The target, UPF0102 protein MED121_21795 from an unclassified Marinomonas, poses a mixed chemical problem. One helix offers greasy side chains (Leu83, Ile90, Leu97, Leu98) interrupted by Lys87, Lys91, Gln94 and Tyr95. Beside it lie strand residues Ile107 and Phe109, the loop residue Leu48, and a polar loop, Gln103 to Pro106, that carries the acidic Asp104. A binder has to cover the grease without mishandling the charges.

The binder is a nanobody, numbered sequentially along the chain shown rather than by an antibody scheme. Every structure and every outcome here is computed; nothing has been measured.

Target: MLKIRTFLRQLTQKKQSFNKGQLAEEAAKVFLLSQKLSMIEQNFICKLGEIDLICLDNGVIVFVEVRYRQDNSRGSAAQSIHLGKQKKVIKAAQYWLLINHKQDTPIRFDAVLFDQVIDNEHLTWLKSAF
Starting template: QVKLEESGGGSVQTGGSLRLTCAASGRTFSLSVMGWFRQAPGKEREFVSGIRLIFDMPGYADSVKGRFTISRDNAKNTVDLQMNSLKPEDTAIYYCAAIDFRFLTFKEERFAYWGQGTQVTVSS

Predicted complex (target, then binder):
């Protein structure tokens, strides 16, 4: 199996400007580190899907989806992740576990949601979001 | 959430063949592993074969390597176990089992979903 995640991450890092998605991912990373999670990898991409952040929380590998909503007129960030996105994230995580030889390591899927403003006051952390 | 149904069991003479099928229904998109365990009378249940559904990566117990082949359909909701060169010691109840997305191992304790089992009998 080939690991192409570093190459693809470098391509995304060359993207210029104030990408709100990039800002949200970095803010989520800083927040999760403050919650005593450690960072394993960022922006993992494969043919099966993408994972924004991969963290370790007390022996559990945590795959984190980061979402940003610019317009918060519909209320809080307590919305569920679309079923189609769930399927892609799960498959990408399974591929990551295989290539990293973590087949029997416990995992979970979290979401970090920002509503309108990218800061800790507008952040919702959903543990085991799916 | 996931239901597993086995089919294809029965009786065969030594050296014969059988094909077991496991059909999964329900929330199957989250399954990571499907596999087969067996339990002979008076013995503990043991792993026979499994397949990691991503990339169709099979695994086998040593006692069945070269004789059994696990595969799945393009539909990805069924898994077959082709059992060739059957021996009397293969006589057992065969159970289909599955793991949700949390693990990719073949360890029995990680399997969350189990079928009711199908009898395989191999006569001398």
């Amino acid at each position: 199996m080939l690991k192409i995640r570093t190459f693809l991450r470098q391509l995304t890092q060359k993207k210029q400007s104030f990408n709100k998605g990039q800002l949200a991912e970095e803010a989520a990373k800083v927040f999760l580190l403050s919650q005593k999670l450690s960072m394993i990898e960022q922006n993992f991409i494969c043919k099966l899907g993408e994972i924004d952040l991969i963290c370790l929380d007390n022996g559990v590998i945590v795959f984190v989806e980061v979402r940003y909503r610019q317009d918060n007129s519909r209320g809080s960030a307590a919305q569920s992740i679309h079923l189609g996105k769930q399927k892609k994230v799960i498959k990408a995580a399974q591929y990551w576990l295989l290539i990293n030889h973590k087949q029997d390591t416990p995992i979970r899927f979290d979401a970090v949601l920002f509503d309108q403003v990218i800061d800790n006051e507008h952040l919702t952390w959903l543990k085991s979001a799916f | 959430q996931v239901k597993l149904e086995e089919s294809g069991g029965g009786s065969v003479q030594t050296g014969g063949s059988l094909r077991l099928t496991c059909a999964a229904s329900g929330r199957t998109f989250s399954l990571s592993v499907m596999g087969w365990f067996r339990q002979a009378p008076g013995k503990e249940r043991e792993f026979v074969s499994g397949i990691r559904l991503i990339f169709d990566m099979p695994g086998y117990a040593d006692s069945v390597k070269g004789r059994f082949t696990i595969s799945r359909d393009n539909a990805k909701n069924t898994v077959d176990l082709q059992m060739n060169s059957l021996k009397p010691e293969d006589t057992a109840i065969y159970y289909c089992a599955a793991i949700d997305f949390r693990f990719l191992t073949f360890k029995e304790e990680r399997f969350a979903y189990w079928g009711q089992g199908t009898q395989v009998t191999v006569s001398s």

## Round 1: F101I

Q: Phe101 sits in the binder's CDR3. What happens when it becomes isoleucine?

A: The mutant scores below the template, which stays unchanged. Phe101 packs against the target's Ile90 and Phe109, while the model finds no settled place for Ile101. Isoleucine is still greasy but shorter, so it may fill this spot less well.

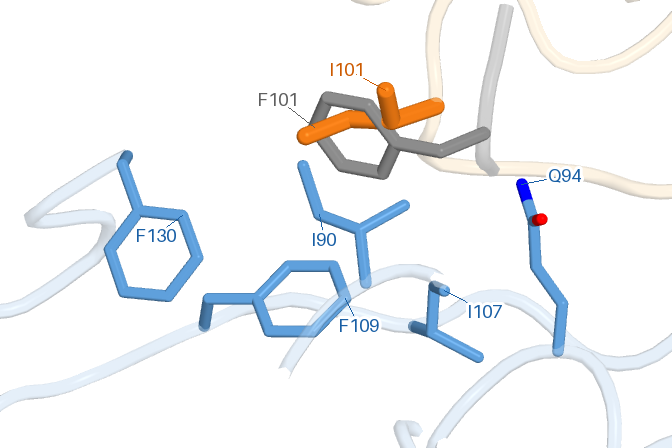
Close-up of F101I, with target residues Ile90, Gln94, Ile107, Phe109 and Phe130; the old side chain is gray, the new one orange and the target blue. Throughout, dashed lines are the polar contacts of just the one model drawn; some don't hold up in repeat predictions, and the text doesn't count them.

## Round 2: F29L/L104I

Q: Two greasy residues change to other greasy residues, Phe29 in CDR1 and Leu104 in CDR3. Is that a neutral swap?

A: The pair scores below the template, so neither mutation is kept. Phe29 packs on the target's Leu83 and Lys87. Leu104 packs on Gln94, Leu98 and Gln103, and its backbone hydrogen-bonds with the backbone of Gln103. Neither replacement gets a reliable position in the model, and the round cannot say which mutation matters more.

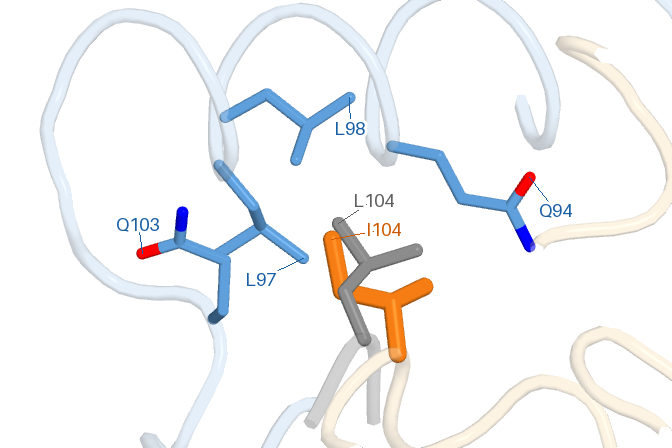
Close-up of L104I, with target residues Gln94, Leu97, Leu98 and Gln103.

## Round 3: S32T/K107R

Q: Ser32 in CDR1 gains a methyl group, and Lys107 in CDR3 becomes arginine, keeping its positive charge. Does the interface notice?

A: It scores below the template, and both mutations are dropped. Ser32 only grazes the target's Gln94, whereas Lys107 forms a salt bridge with Asp104. Arginine could in principle do the same, but neither new side chain is placed with confidence, so the contacts leave the drop unexplained.

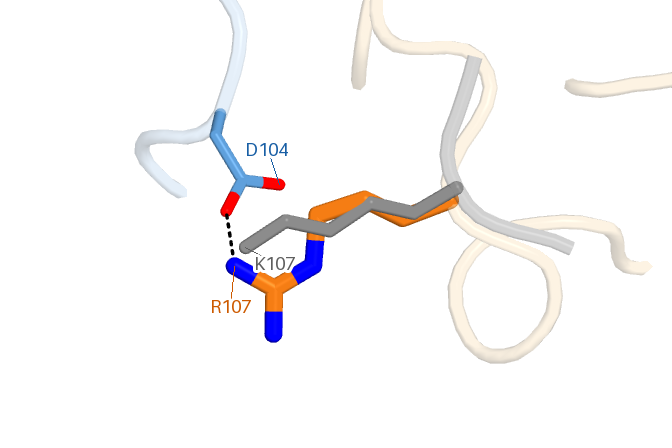
Close-up of K107R, with target residue Asp104.

## Round 4: T105R

Q: Thr105 in CDR3 becomes arginine, close to the acidic loop of the target. Does an extra positive charge pay off?

A: No: the mutant scores below the template, and Thr105 stays. The threonine packs on Asp104, but the model does not pin down where Arg105 goes. The binder's Lys107 and Arg110 already pair with Asp104, so a third positive charge may add little.

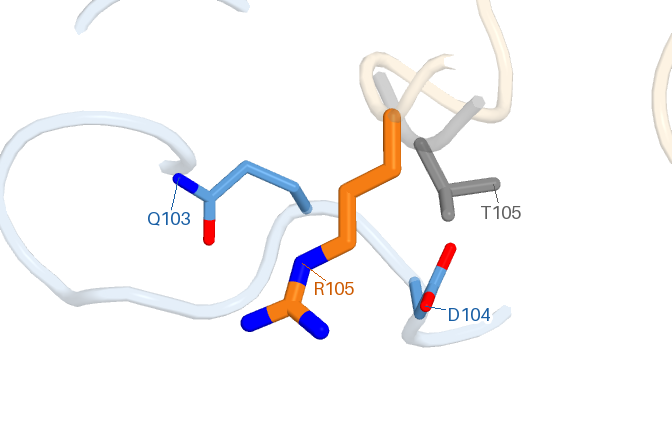
Close-up of T105R, with target residues Gln103 and Asp104.

## Round 5: S32Y

Q: Ser32 in CDR1 returns, this time alone and as a much larger tyrosine. Can the extra size find something to hold?

A: Apparently not, as S32Y scores below the template and is set aside. The serine makes only marginal contact with the target's Gln94, and Tyr32 has no dependable position. Its bulk may simply be hard to accommodate here.

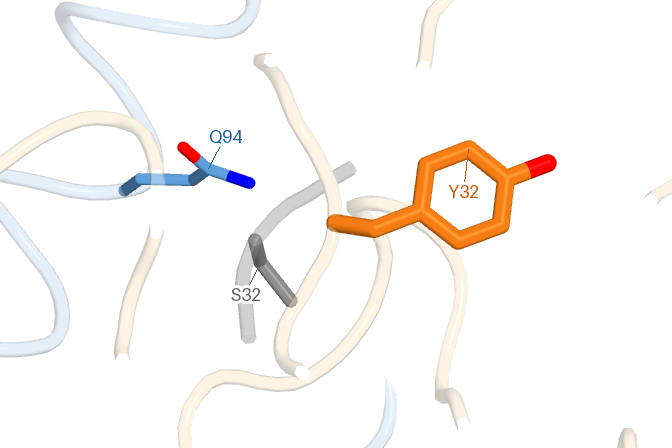
Close-up of S32Y, with target residue Gln94.

## Round 6: F103I

Q: Phe103, in the middle of CDR3, becomes isoleucine. Does the aromatic ring matter?

A: The prediction suggests it does: F103I scores below the template, which again carries on. Phe103 packs on the target's Asp104, Thr105 and Pro106, and Ile103 has no trustworthy placement. A flat ring likely covers this loop better than a smaller branched chain.

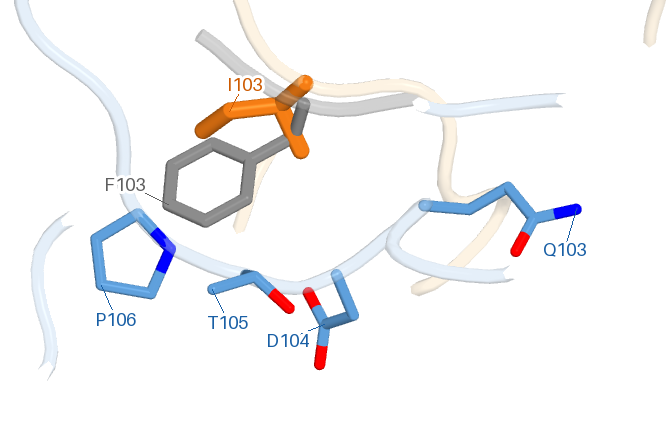
Close-up of F103I, the variant laid onto the earlier design's pose, with target residues Gln103, Asp104, Thr105 and Pro106.

## Round 7: F29K/F55L

Q: Two phenylalanines go at once. Phe29 in CDR1 becomes lysine, and Phe55 in CDR2 becomes leucine. What does losing two rings do?

A: This double mutant scores above the template and becomes the new one, carrying Lys29 and Leu55. Phe29's packing on the target's Leu83 and Lys87 disappears, and Lys29 holds no steady contact. At position 55, packing moves from Leu48 and Tyr95 to Gln94 and Leu98. The binder's Arg52 now packs on Leu98 and Thr105 on Gln103, while Ile54 loses Leu48 and Phe101 loses Phe109. The greasy contact with Leu98 may help, but the two mutations are not separated.

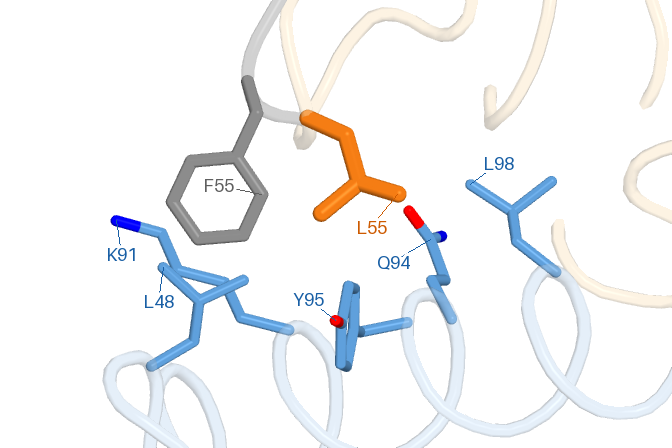
Close-up of F55L, the old binder laid onto the new pose, with target residues Leu48, Lys91, Gln94, Tyr95 and Leu98.

## Round 8: F101M

Q: Position 101 in CDR3 comes up again, on the new template. How does methionine do in place of Phe101?

A: It scores above the template, so Met101 is carried forward. In this template Phe101 only brushes the target's Ile107. Met101 touches Ile90, Gln94 and Ile107, though all lightly. A long, flexible greasy chain may adapt better here than the rigid ring.

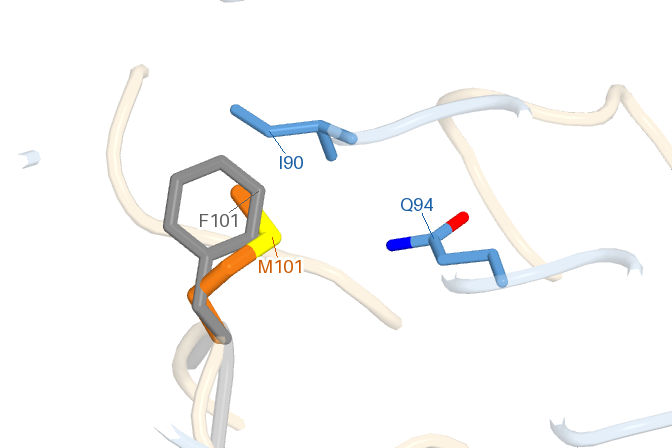
Close-up of F101M, with target residues Ile90 and Gln94.

## Round 9: L55F/L104I

Q: Leu55 in CDR2 goes back to phenylalanine, and Leu104 in CDR3 becomes isoleucine. Does the larger ring help now?

A: The pair scores below the template, and both leucines stay. Phe55 actually gains partners, packing on the target's Leu48 and Tyr95 as well as Gln94 and Leu98. Ile104, however, loses Leu97 and the backbone hydrogen bond with Gln103, and Arg102 loses its own backbone bond with Ile107. Those losses may outweigh the added packing, but the two mutations remain entangled.

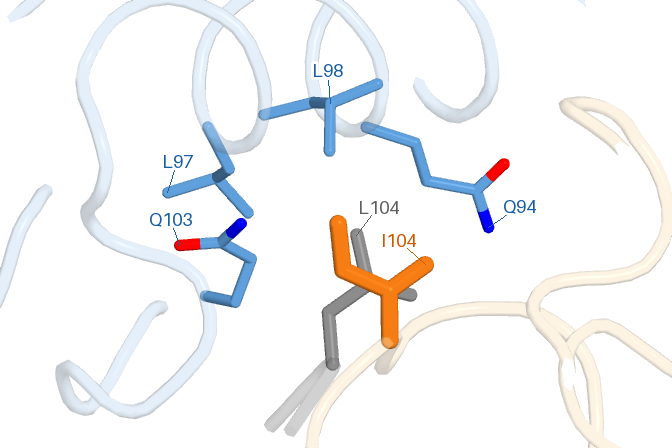
Close-up of L104I, with target residues Gln94, Leu97, Leu98 and Gln103.

## Round 10: T105S

Q: Thr105 in CDR3 loses just a methyl group and becomes serine. Is so small a trim visible?

A: Barely: it scores level with the template, and Thr105 is retained. Ser105 keeps the backbone hydrogen bond with the target's Gln103 and the packing on Gln103 and Asp104. It adds a hydrogen bond to Asp104, and the binder's Glu109 no longer sits close to that like-charged residue. Neither apparent gain shows in the outcome, perhaps because the two side chains are so similar.

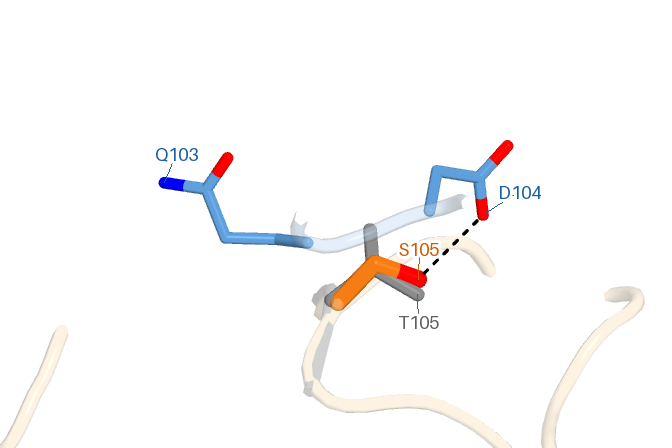
Close-up of T105S, with target residues Gln103 and Asp104.

## Round 11: L55T/R110E

Q: Leu55 in CDR2 becomes the more polar threonine, while Arg110 in CDR3 flips from positive to negative. What follows?

A: The double mutant scores far below the template and is rejected. Leu55 packs on the target's Gln94 and Leu98, and Arg110 forms a salt bridge with Asp104. Neither replacement is confidently placed. Glutamate facing Asp104 would be expected to repel it, but the loss cannot be divided between the two.

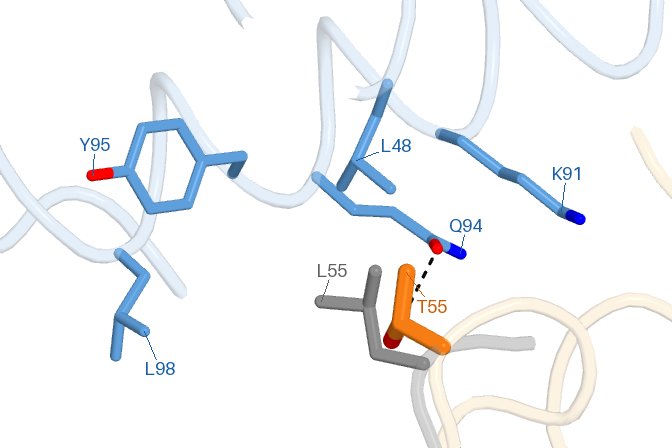
Close-up of L55T, with target residues Leu48, Lys91, Gln94, Tyr95 and Leu98.

## Round 12: R102E

Q: Arg102 in CDR3 becomes glutamate, another reversal of charge, this time alone. How much hangs on it?

A: A great deal, by this prediction: R102E scores far below the template, and Arg102 stays. Its listed contact is a hydrogen bond between its backbone and that of the target's Ile107, and Glu102 has no clear position. Since that bond does not involve the side chain, the contacts alone don't explain so large a fall.

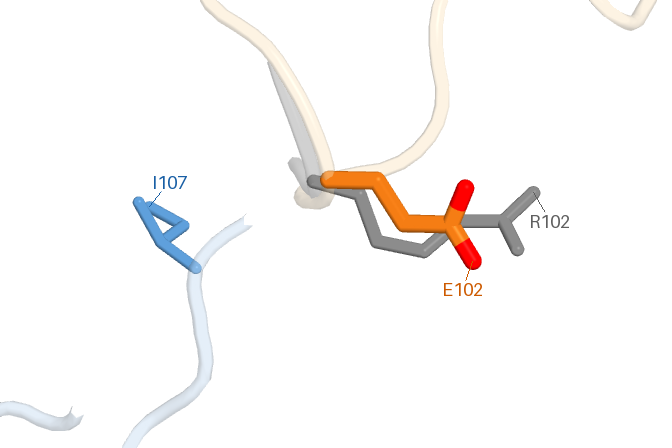
Close-up of R102E, with target residue Ile107.

## Round 13: I54L/R102V

Q: Ile54 in CDR2 becomes leucine, nearly the same size, and Arg102 in CDR3 becomes the uncharged valine. Is this gentler?

A: No, it also scores far below the template, and neither mutation is kept. Ile54 packs on the target's Lys91 and Gln94, and Arg102 keeps its backbone bond with Ile107. The model is unsure of both new residues, so the cause stays open.

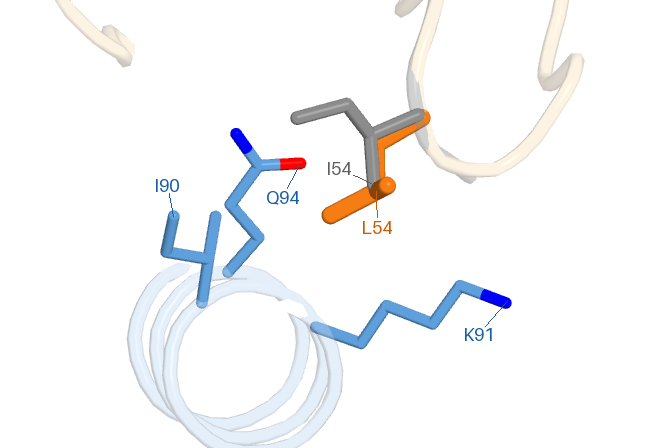
Close-up of I54L, the variant laid onto the earlier design's pose, with target residues Ile90, Lys91 and Gln94.

## Round 14: I54Y

Q: Ile54 in CDR2 now becomes tyrosine, larger and aromatic, with no other mutation. Does the helix have room for it?

A: It scores far above the template, and Tyr54 joins the design. Packing on the target's Lys91 and Gln94 gives way to packing on Lys87, Ile90 and Lys91. Met101 also gains packing on Phe109, and the binder's Glu109 is no longer close to Asp104. A broad aromatic ring probably suits a surface that mixes lysines with grease.

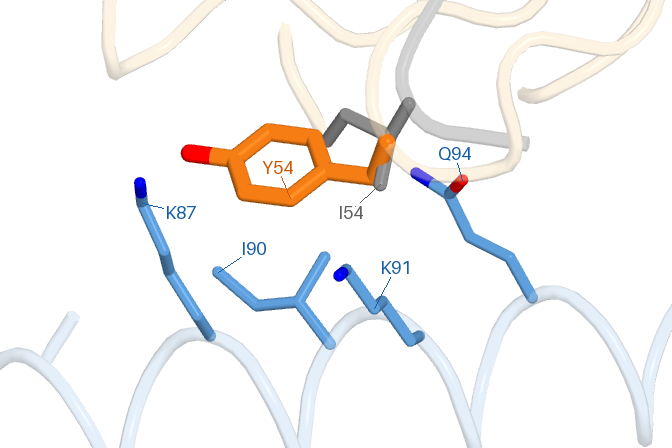
Close-up of I54Y, with target residues Lys87, Ile90, Lys91 and Gln94.

## Round 15: T105K

Q: Thr105 in CDR3 becomes lysine, a positive charge beside the target's Asp104. Is it welcome on this template?

A: It scores below the template, and Thr105 remains. Lys105 keeps the backbone hydrogen bond with Gln103 and the packing on Gln103 and Asp104, but the binder's Lys107 loses its packing on Asp104. Two neighboring lysines may compete for one acidic residue.

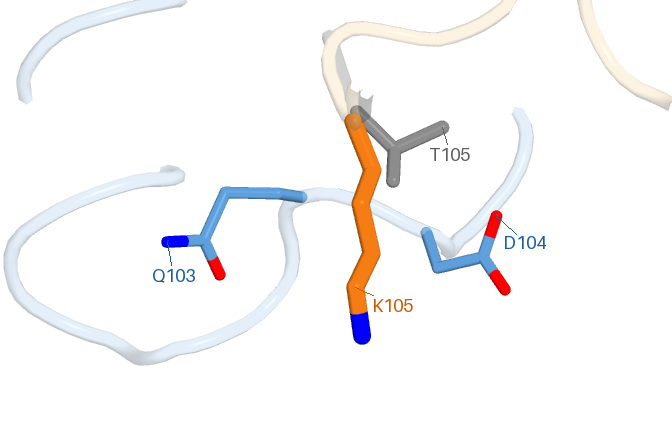
Close-up of T105K, with target residues Gln103 and Asp104.

## The best design

The template after round 14 is the overall best, scoring far above the starting design. It carries F29K, I54Y, F55L and F101M.

Final design: QVKLEESGGGSVQTGGSLRLTCAASGRTKSLSVMGWFRQAPGKEREFVSGIRLYLDMPGYADSVKGRFTISRDNAKNTVDLQMNSLKPEDTAIYYCAAIDMRFLTFKEERFAYWGQGTQVTVSS

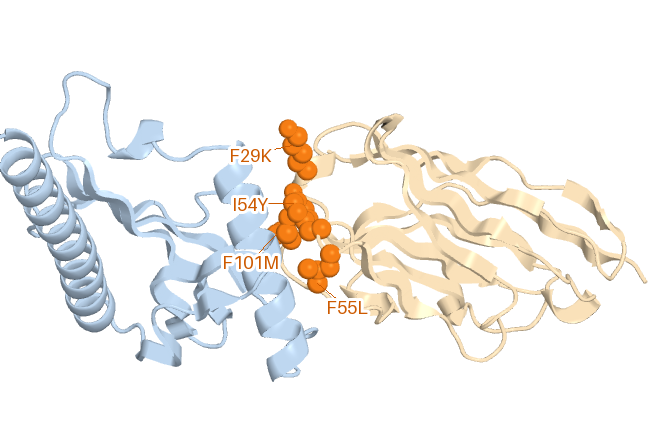
The whole final complex, with the target pale blue, the binder pale orange and the side chains that differ from the start shown as orange spheres.

## What this target wants from a binder

The predictions favor a greasy CDR2 face against the helix. Tyr54 is the clearest lesson, an aromatic ring over Lys87, Ile90 and Lys91. Leu55 covers Lys91, Gln94 and Leu98, and seems preferable to phenylalanine or threonine, though it was only ever tested alongside other mutations.

In CDR3, position 101 favors flexible methionine near Ile90 and Phe109, and Phe103 should keep its ring against the loop from Asp104 to Pro106. Leu104 looks worth keeping for its packing and its backbone bond with Gln103, although isoleucine was never tried there alone. Arg102 is best left as it is, for reasons the contacts do not reveal.

Asp104 calls for positive partners, and Lys107 and Arg110 already supply them. Avoid placing a negative charge opposite it, a caution that rests on chemistry and one combined round. Avoid adding more positive charge at position 105 too, where small threonine or serine does better than lysine or arginine. In CDR1, a large residue at position 32 is not favored, and Phe29 appears dispensable, at least when Leu55 arrives with its replacement.